Q: The target is an IS150 InsJ-like helix-turn-helix domain protein from Piscirickettsia salmonis: MSRQQYSSSKKFQIALEAIKGKETIAALSTKHGIAPTLISKWKKDLLERGCELFEKVYKTSDVRLEHERDQLFKKVGELSLEVDYLKKGFASI

The starting design is a 94-residue minibinder: SDEDAQVAMDVIGFFIDQAIKGLKKLGNGPLAKEAIEVLSRIKKAMEKKLKAGASADEVKKAMREEYDKASDKVKKILKDVFDFFLEIIDDILN

Folding the sequences together gives this model.
């Protein structure tokens, strides 16, 4: 039974390497001598903390609403041009 | 330590860069532009203090000074992300 104690700095370093994905979990396990399940846990813990917070920034923020408003105005403009084109086509009949 | 400072810069810098990348995809609105500028200033303030060997409290103080300059709307948008950065600083340097 192993009692492994890793510094916070080491855990964050390896979790970040796993998130960047330039090496597989298996490769990182071999490189650092750490069980792949433990590396997967550190990656998951850091990613979940980060991604949930950034998702809130993008999905439910005023920034997201600003973006969605701009996309809606673009769509309205496109539809208005299509209606004008159809009206001109019918008038020529 | 120098190693801990580098890890903090790498981890927090990665998340700031990803946040900026995502905000740029949302267009050039004034809130997105301000949020990007604030994140950039936080990153620079953090890096300056970490490279100087500053304590966790000194690093966090410098980062908060830049965060506090943001508008009320951008502060609200970035609050949880900023708190996450402060937790990382504590976890790595304390």
């Amino acid at each position: 039974m192993s009692r492994q104690q890793y510094s916070s700095s080491k855990k964050f370093q390896i979790a970040l390497e796993a998130i960047k994905g330039k090496e597989t979990i298996a490769a990182l396990s071999t490189k650092h001598g750490i069980a792949p399940t433990l590396i997967s846990k550190w990656k998951k813990d850091l990613l979940e903390r980060g991604c949930e917070l950034f998702e809130k920034v993008y999905k439910t923020s005023d920034v997201r609403l600003e973006h969605e408003r701009d996309q809606l105005f673009k769509k309205v403009g496109e539809l208005s041009l299509e209606v004008d084109y159809l009206k001109k086509g019918f008038a020529s009949i | 330590s120098d190693e801990d400072a580098q890890v903090a810069m790498d981890v927090i810098g990665f998340f700031i860069d990803q946040a900026i990348k995502g905000l740029k995809k949302l267009g050039n609105g004034p809130l997105a532009k301000e949020a990007i500028e604030v994140l950039s200033r936080i990153k620079k303030a953090m890096e300056k203090k970490l490279k100087a060997g500053a304590s966790a409290d000194e690093v966090k103080k410098a980062m908060r000074e830049e965060y506090d300059k943001a508008s009320d709307k951008v502060k609200k948008i970035l609050k949880d992300v900023f708190d996450f950065f402060l937790e990382i600083i504590d976890d790595i340097l304390n």

Where do they meet?

A: On a largely helical surface, where the target's hydrophobic Phe12, Leu16, Leu46, Leu53, Phe54 and Val57 lie among charged residues such as Arg49 and Asp62. The binder covers it mainly with helices 1 and 4. All structures and binding effects here are computed, and none has been checked by experiment.

Q: What does the first step, Glu3Ala/Asp80Asn, do to the binder?

A: Glu3 in helix 1 has no lasting contact, while Asp80 in helix 4 grazes target Leu53 and Lys56. Computed binding holds level, so the start remains the running best. Asn80 still brushes Leu53, and neither acidic side chain seems essential.

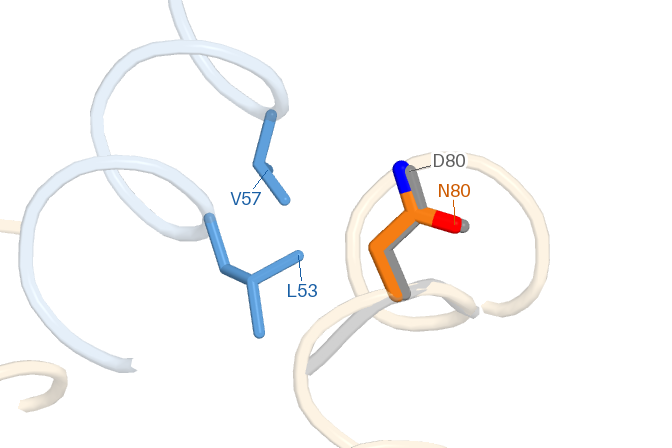
Asp80Asn near target Leu53 and Val57, with the old binder overlaid on the new pose, the old side chain gray, the new orange and target residues blue. Here and below, any dashes link polar atoms that lie close in one sampled model; some don't hold up in repeat predictions, and the text doesn't count them.

Q: What about Ile88Glu?

A: Ile88, in helix 4, rests against target Phe12. Computed binding goes down sharply, and the change is dropped. No reliable bound arrangement emerges, probably because a carboxylate is costly to bury against an aromatic ring.

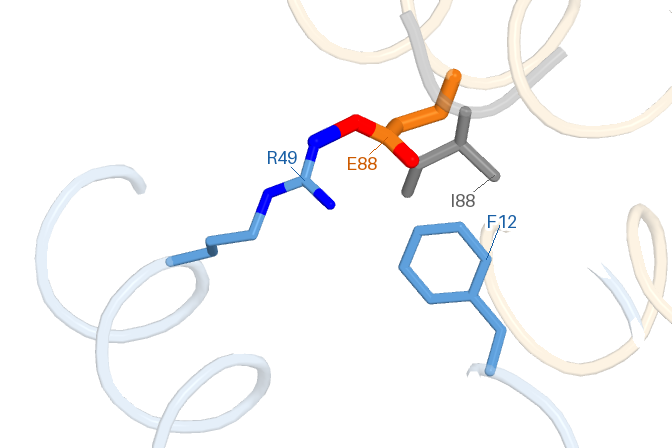
Ile88Glu with target Phe12 and Arg49.

Q: And Ile92Thr, a turn further along?

A: Ile92 contacts target Ser9 and Phe12. The variant performs about equally in silico, and isoleucine stays. Thr92 still meets Phe12, suggesting that a smaller, partly polar side chain suffices near the helix end.

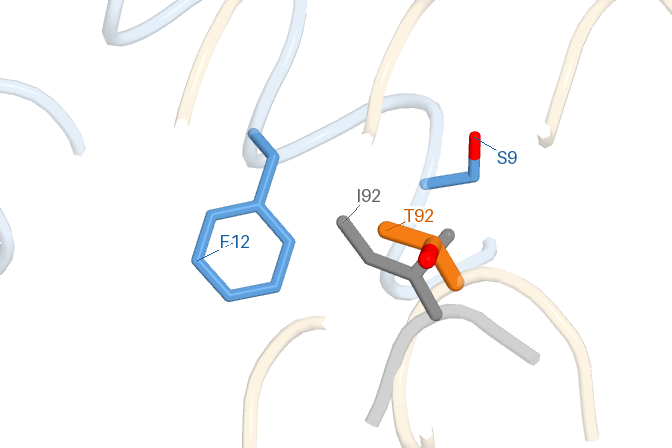
Ile92Thr with target Ser9 and Phe12.

Q: How does Lys73Leu fare?

A: Lys73, in helix 4, lightly touches target Asp62. The change is predicted to impair binding and is set aside. The binder's placement becomes uncertain; a positive charge may suit this acidic neighbor better than a hydrocarbon does.

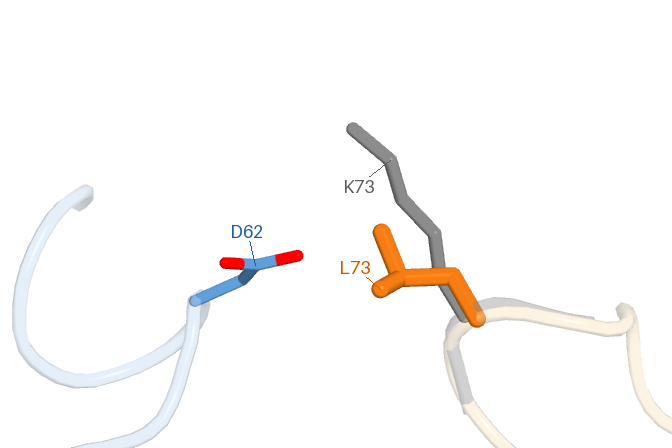
Lys73Leu beside target Asp62, with the variant overlaid on the earlier pose.

Q: What happens with Val7Ser/Asp10Val in helix 1?

A: Val7 sits against target Ser9 and Gln13, and Asp10 skims target Leu16. This variant is far less likely to bind, by the model, and is discarded. It has no dependable pose. Losing valine's nonpolar bulk at position 7 could be responsible, but the two changes are not separated.

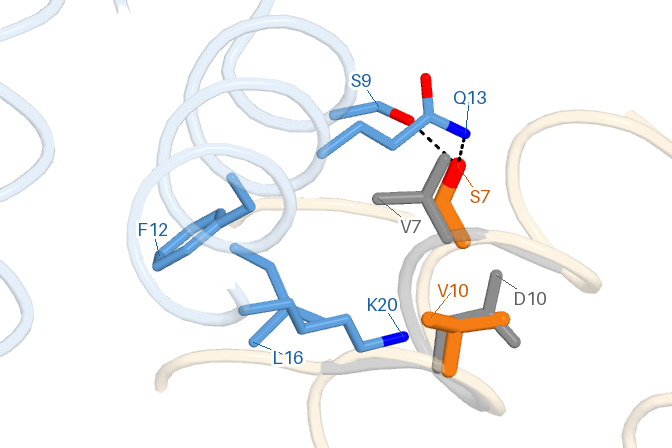
Val7Ser/Asp10Val with target Ser9, Phe12, Gln13, Leu16 and Lys20.

Q: And Ala32Leu in helix 2?

A: Ala32 only just reaches target Glu66. Computed binding goes up, making this the running best. Leu32 lies against target Val63 and forms a backbone hydrogen bond with Glu66. The longer side chain probably covers nonpolar surface beyond alanine's reach.

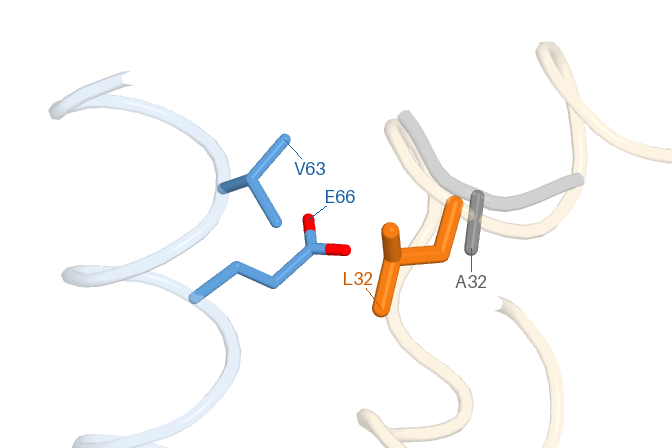
Ala32Leu with target Val63 and Glu66.

Q: What does Val11Ala/Ile88Trp do?

A: Both original residues touch target Phe12, and Val11, from helix 1, also meets target Leu16. The pair underperforms badly in silico and is not kept. No convincing complex forms. Alanine may leave a gap, or tryptophan may crowd Phe12; neither can be blamed alone.

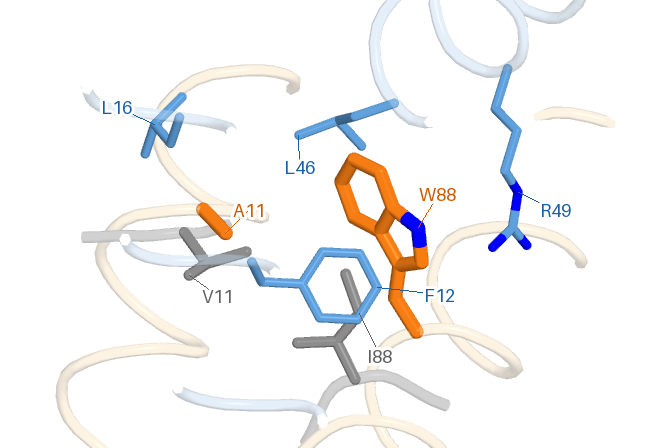
Val11Ala/Ile88Trp with target Phe12, Leu16, Leu46 and Arg49.

Q: How about Phe15Trp?

A: Phe15, in helix 1, lies across target Leu46, Gly50 and Phe54. Computed binding goes down, so phenylalanine stays. Trp15 retains those partners and adds target Leu47, so the contacts do not explain the loss.

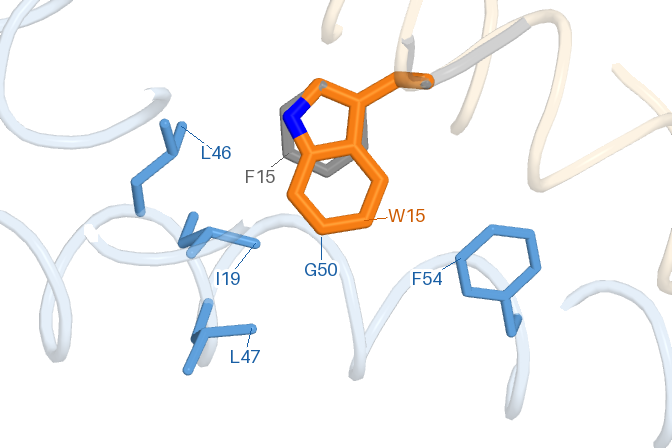
Phe15Trp with target Ile19, Leu46, Leu47, Gly50 and Phe54.

Q: And the same swap in helix 4, Phe84Trp?

A: Phe84 leans on target Arg49 and Leu53. This change is predicted to improve binding greatly and joins Leu32 in the running best. Trp84 keeps both partners and extends to target Leu46 and Gly50, although binder Glu87 loses its salt bridge to Arg49. The broader ring plausibly fills space left open by glycine's lack of a side chain.

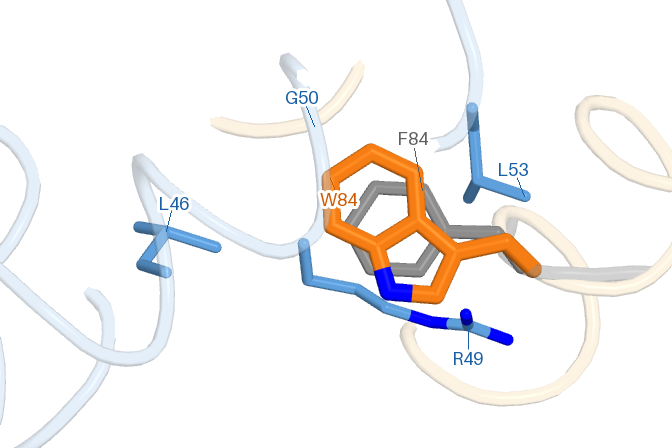
Phe84Trp with target Leu46, Arg49, Gly50 and Leu53.

Q: What comes of Ile20Lys/Ala35Met?

A: Neither Ile20 in helix 1 nor Ala35 in helix 2 touches the target consistently. The pair outperforms the running best in silico, and both changes carry forward. Lys20 makes no regular contact, but Met35 reaches target Val63. Binder Leu32 also settles against target Glu66, and binder Leu78 against target Val57. Methionine's flexible, nonpolar chain offers a likely explanation, though this step cannot divide the credit.

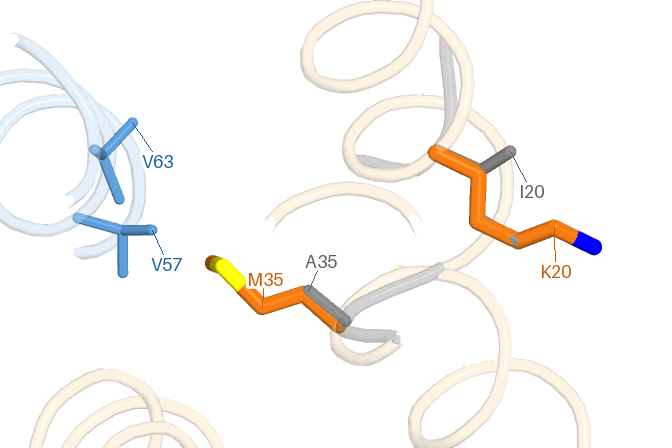
Ile20Lys/Ala35Met with target Val57 and Val63.

Q: What if Trp84Phe puts the original ring back?

A: Trp84 spans target Leu46, Arg49, Gly50 and Leu53. The reverted design is less likely to bind, by the model, so tryptophan remains. Phe84 misses Leu46, while binder Glu87 regains its salt bridge. Wider ring coverage appears to be worth more than that charge pair.

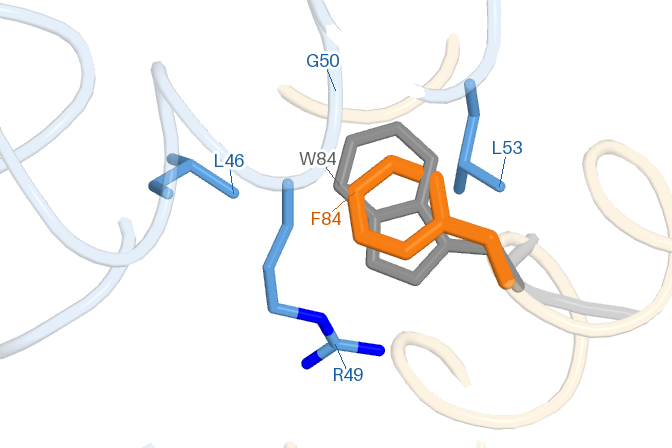
Trp84Phe with target Leu46, Arg49, Gly50 and Leu53.

Q: How does Val7Ile turn out?

A: Val7 now nestles among target Ser9, Phe12 and Gln13. Computed binding goes down steeply, and valine is retained. The variant cannot be placed reliably. Isoleucine adds just one carbon, so the fit may be tight, and the earlier serine-containing variant is also consistent with a narrow preference.

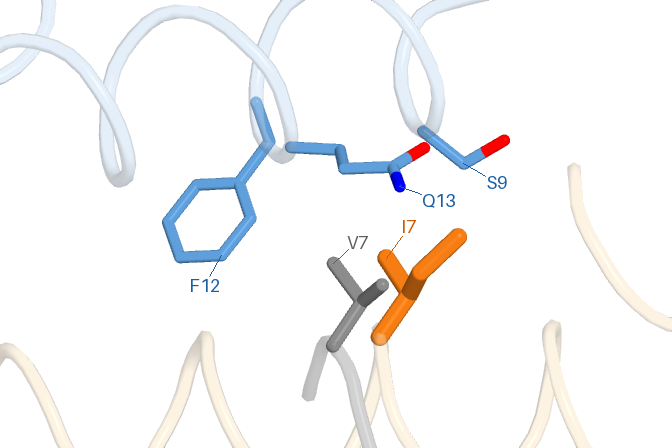
Val7Ile with target Ser9, Phe12 and Gln13.

Q: What about Phe14Pro/Leu23Glu?

A: Both sit in helix 1, Phe14 against target Leu16, Ile19 and Lys20, and Leu23 against target Tyr58. The pair is predicted to impair binding severely and is rejected. No trustworthy pose remains. Proline can disrupt a helix and glutamate puts charge into a hydrophobic contact, so either or both could be responsible.

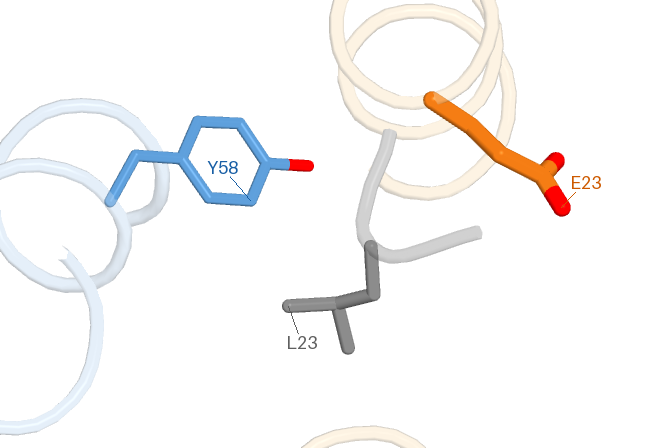
Leu23Glu beside target Tyr58, with the variant overlaid on the earlier pose.

Q: And Leu78Glu?

A: Leu78, in helix 4, touches target Val57. Computed binding is essentially unchanged, and the running best stands. Glu78 has no persistent target partner, which suggests the leucine contact contributes little.

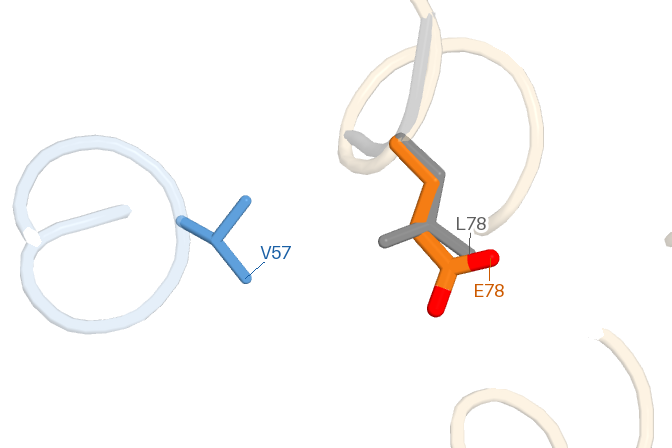
Leu78Glu with target Val57.

Q: What is the effect of Met35Leu/Trp84Phe?

A: Met35 rests on target Val63, and Trp84 on target Leu46, Arg49, Gly50 and Leu53. The variant underperforms in silico, so neither change stays. Leu35 only grazes Val63, Phe84 holds just Arg49 and Leu53, and binder Leu78 loses target Val57. Trp84Phe is already unfavorable alone, leaving the effect of Met35Leu unclear.

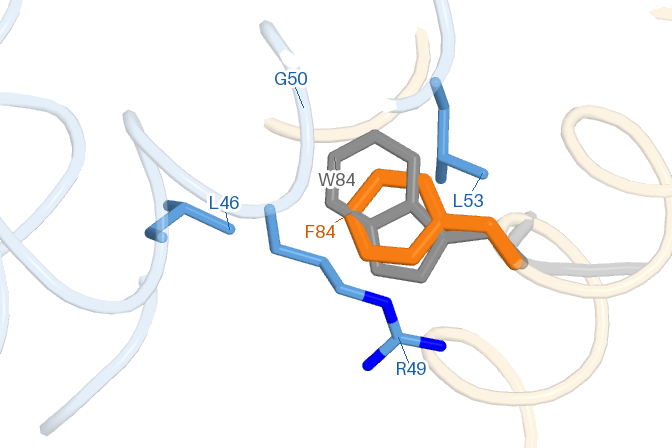
Trp84Phe with target Leu46, Arg49, Gly50 and Leu53.

Q: How does Asn28Ala compare?

A: Asn28, in a binder loop, brushes target Asp70. Predicted binding stays about the same, and the change is not adopted. Ala28 makes similarly faint contact, so the amide probably matters little.

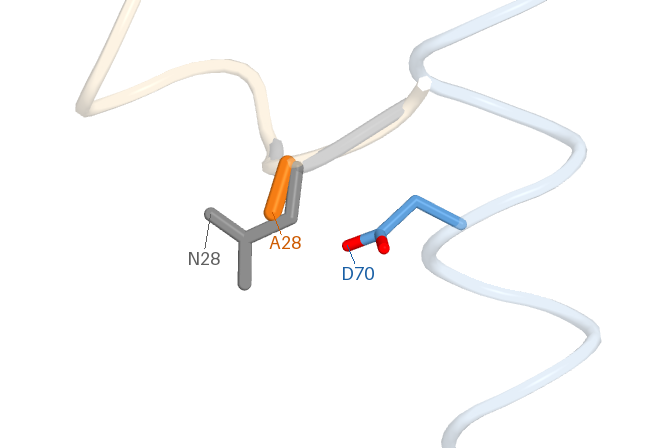
Asn28Ala with target Asp70.

Q: Which design is best overall?

A: The one carrying Ile20Lys/Ala32Leu/Ala35Met/Phe84Trp, which has a confidently modeled interface and far outperforms the start in silico: SDEDAQVAMDVIGFFIDQAKKGLKKLGNGPLLKEMIEVLSRIKKAMEKKLKAGASADEVKKAMREEYDKASDKVKKILKDVFDWFLEIIDDILN

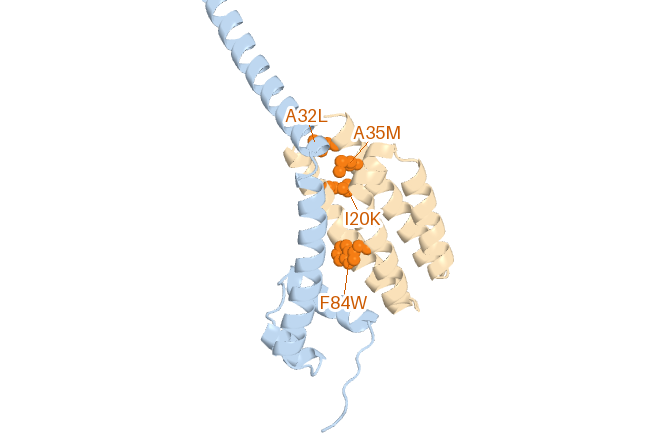
The whole final complex, with the target pale blue, the binder pale orange and the side chains that differ from the start as orange spheres.

Q: What does this target want from a binder?

A: The predictions favor closely fitted hydrophobic side chains. Binder Val7, Val11 and Ile88 surround target Phe12, while binder Phe14 covers target Leu16 and binder Leu23 meets target Tyr58. Around target Leu46 and Gly50, the preferred rings are phenylalanine at binder position 15 and tryptophan at 84. Near target Val63 and Glu66, the model favors longer nonpolar side chains from helix 2: Leu32, and probably Met35, whose gain comes together with Lys20. Beside target Asp62, it prefers lysine to leucine at binder position 73.

The predictions argue against glutamate at binder position 88 and extra bulk at 7 or 15. Paired changes also caution, less decisively, against shrinking 7 or 11, enlarging 88, or placing proline at 14 or charge at 23. Binder positions 3, 28, 78, 80 and 92 tolerate the changes tried, without a computed gain.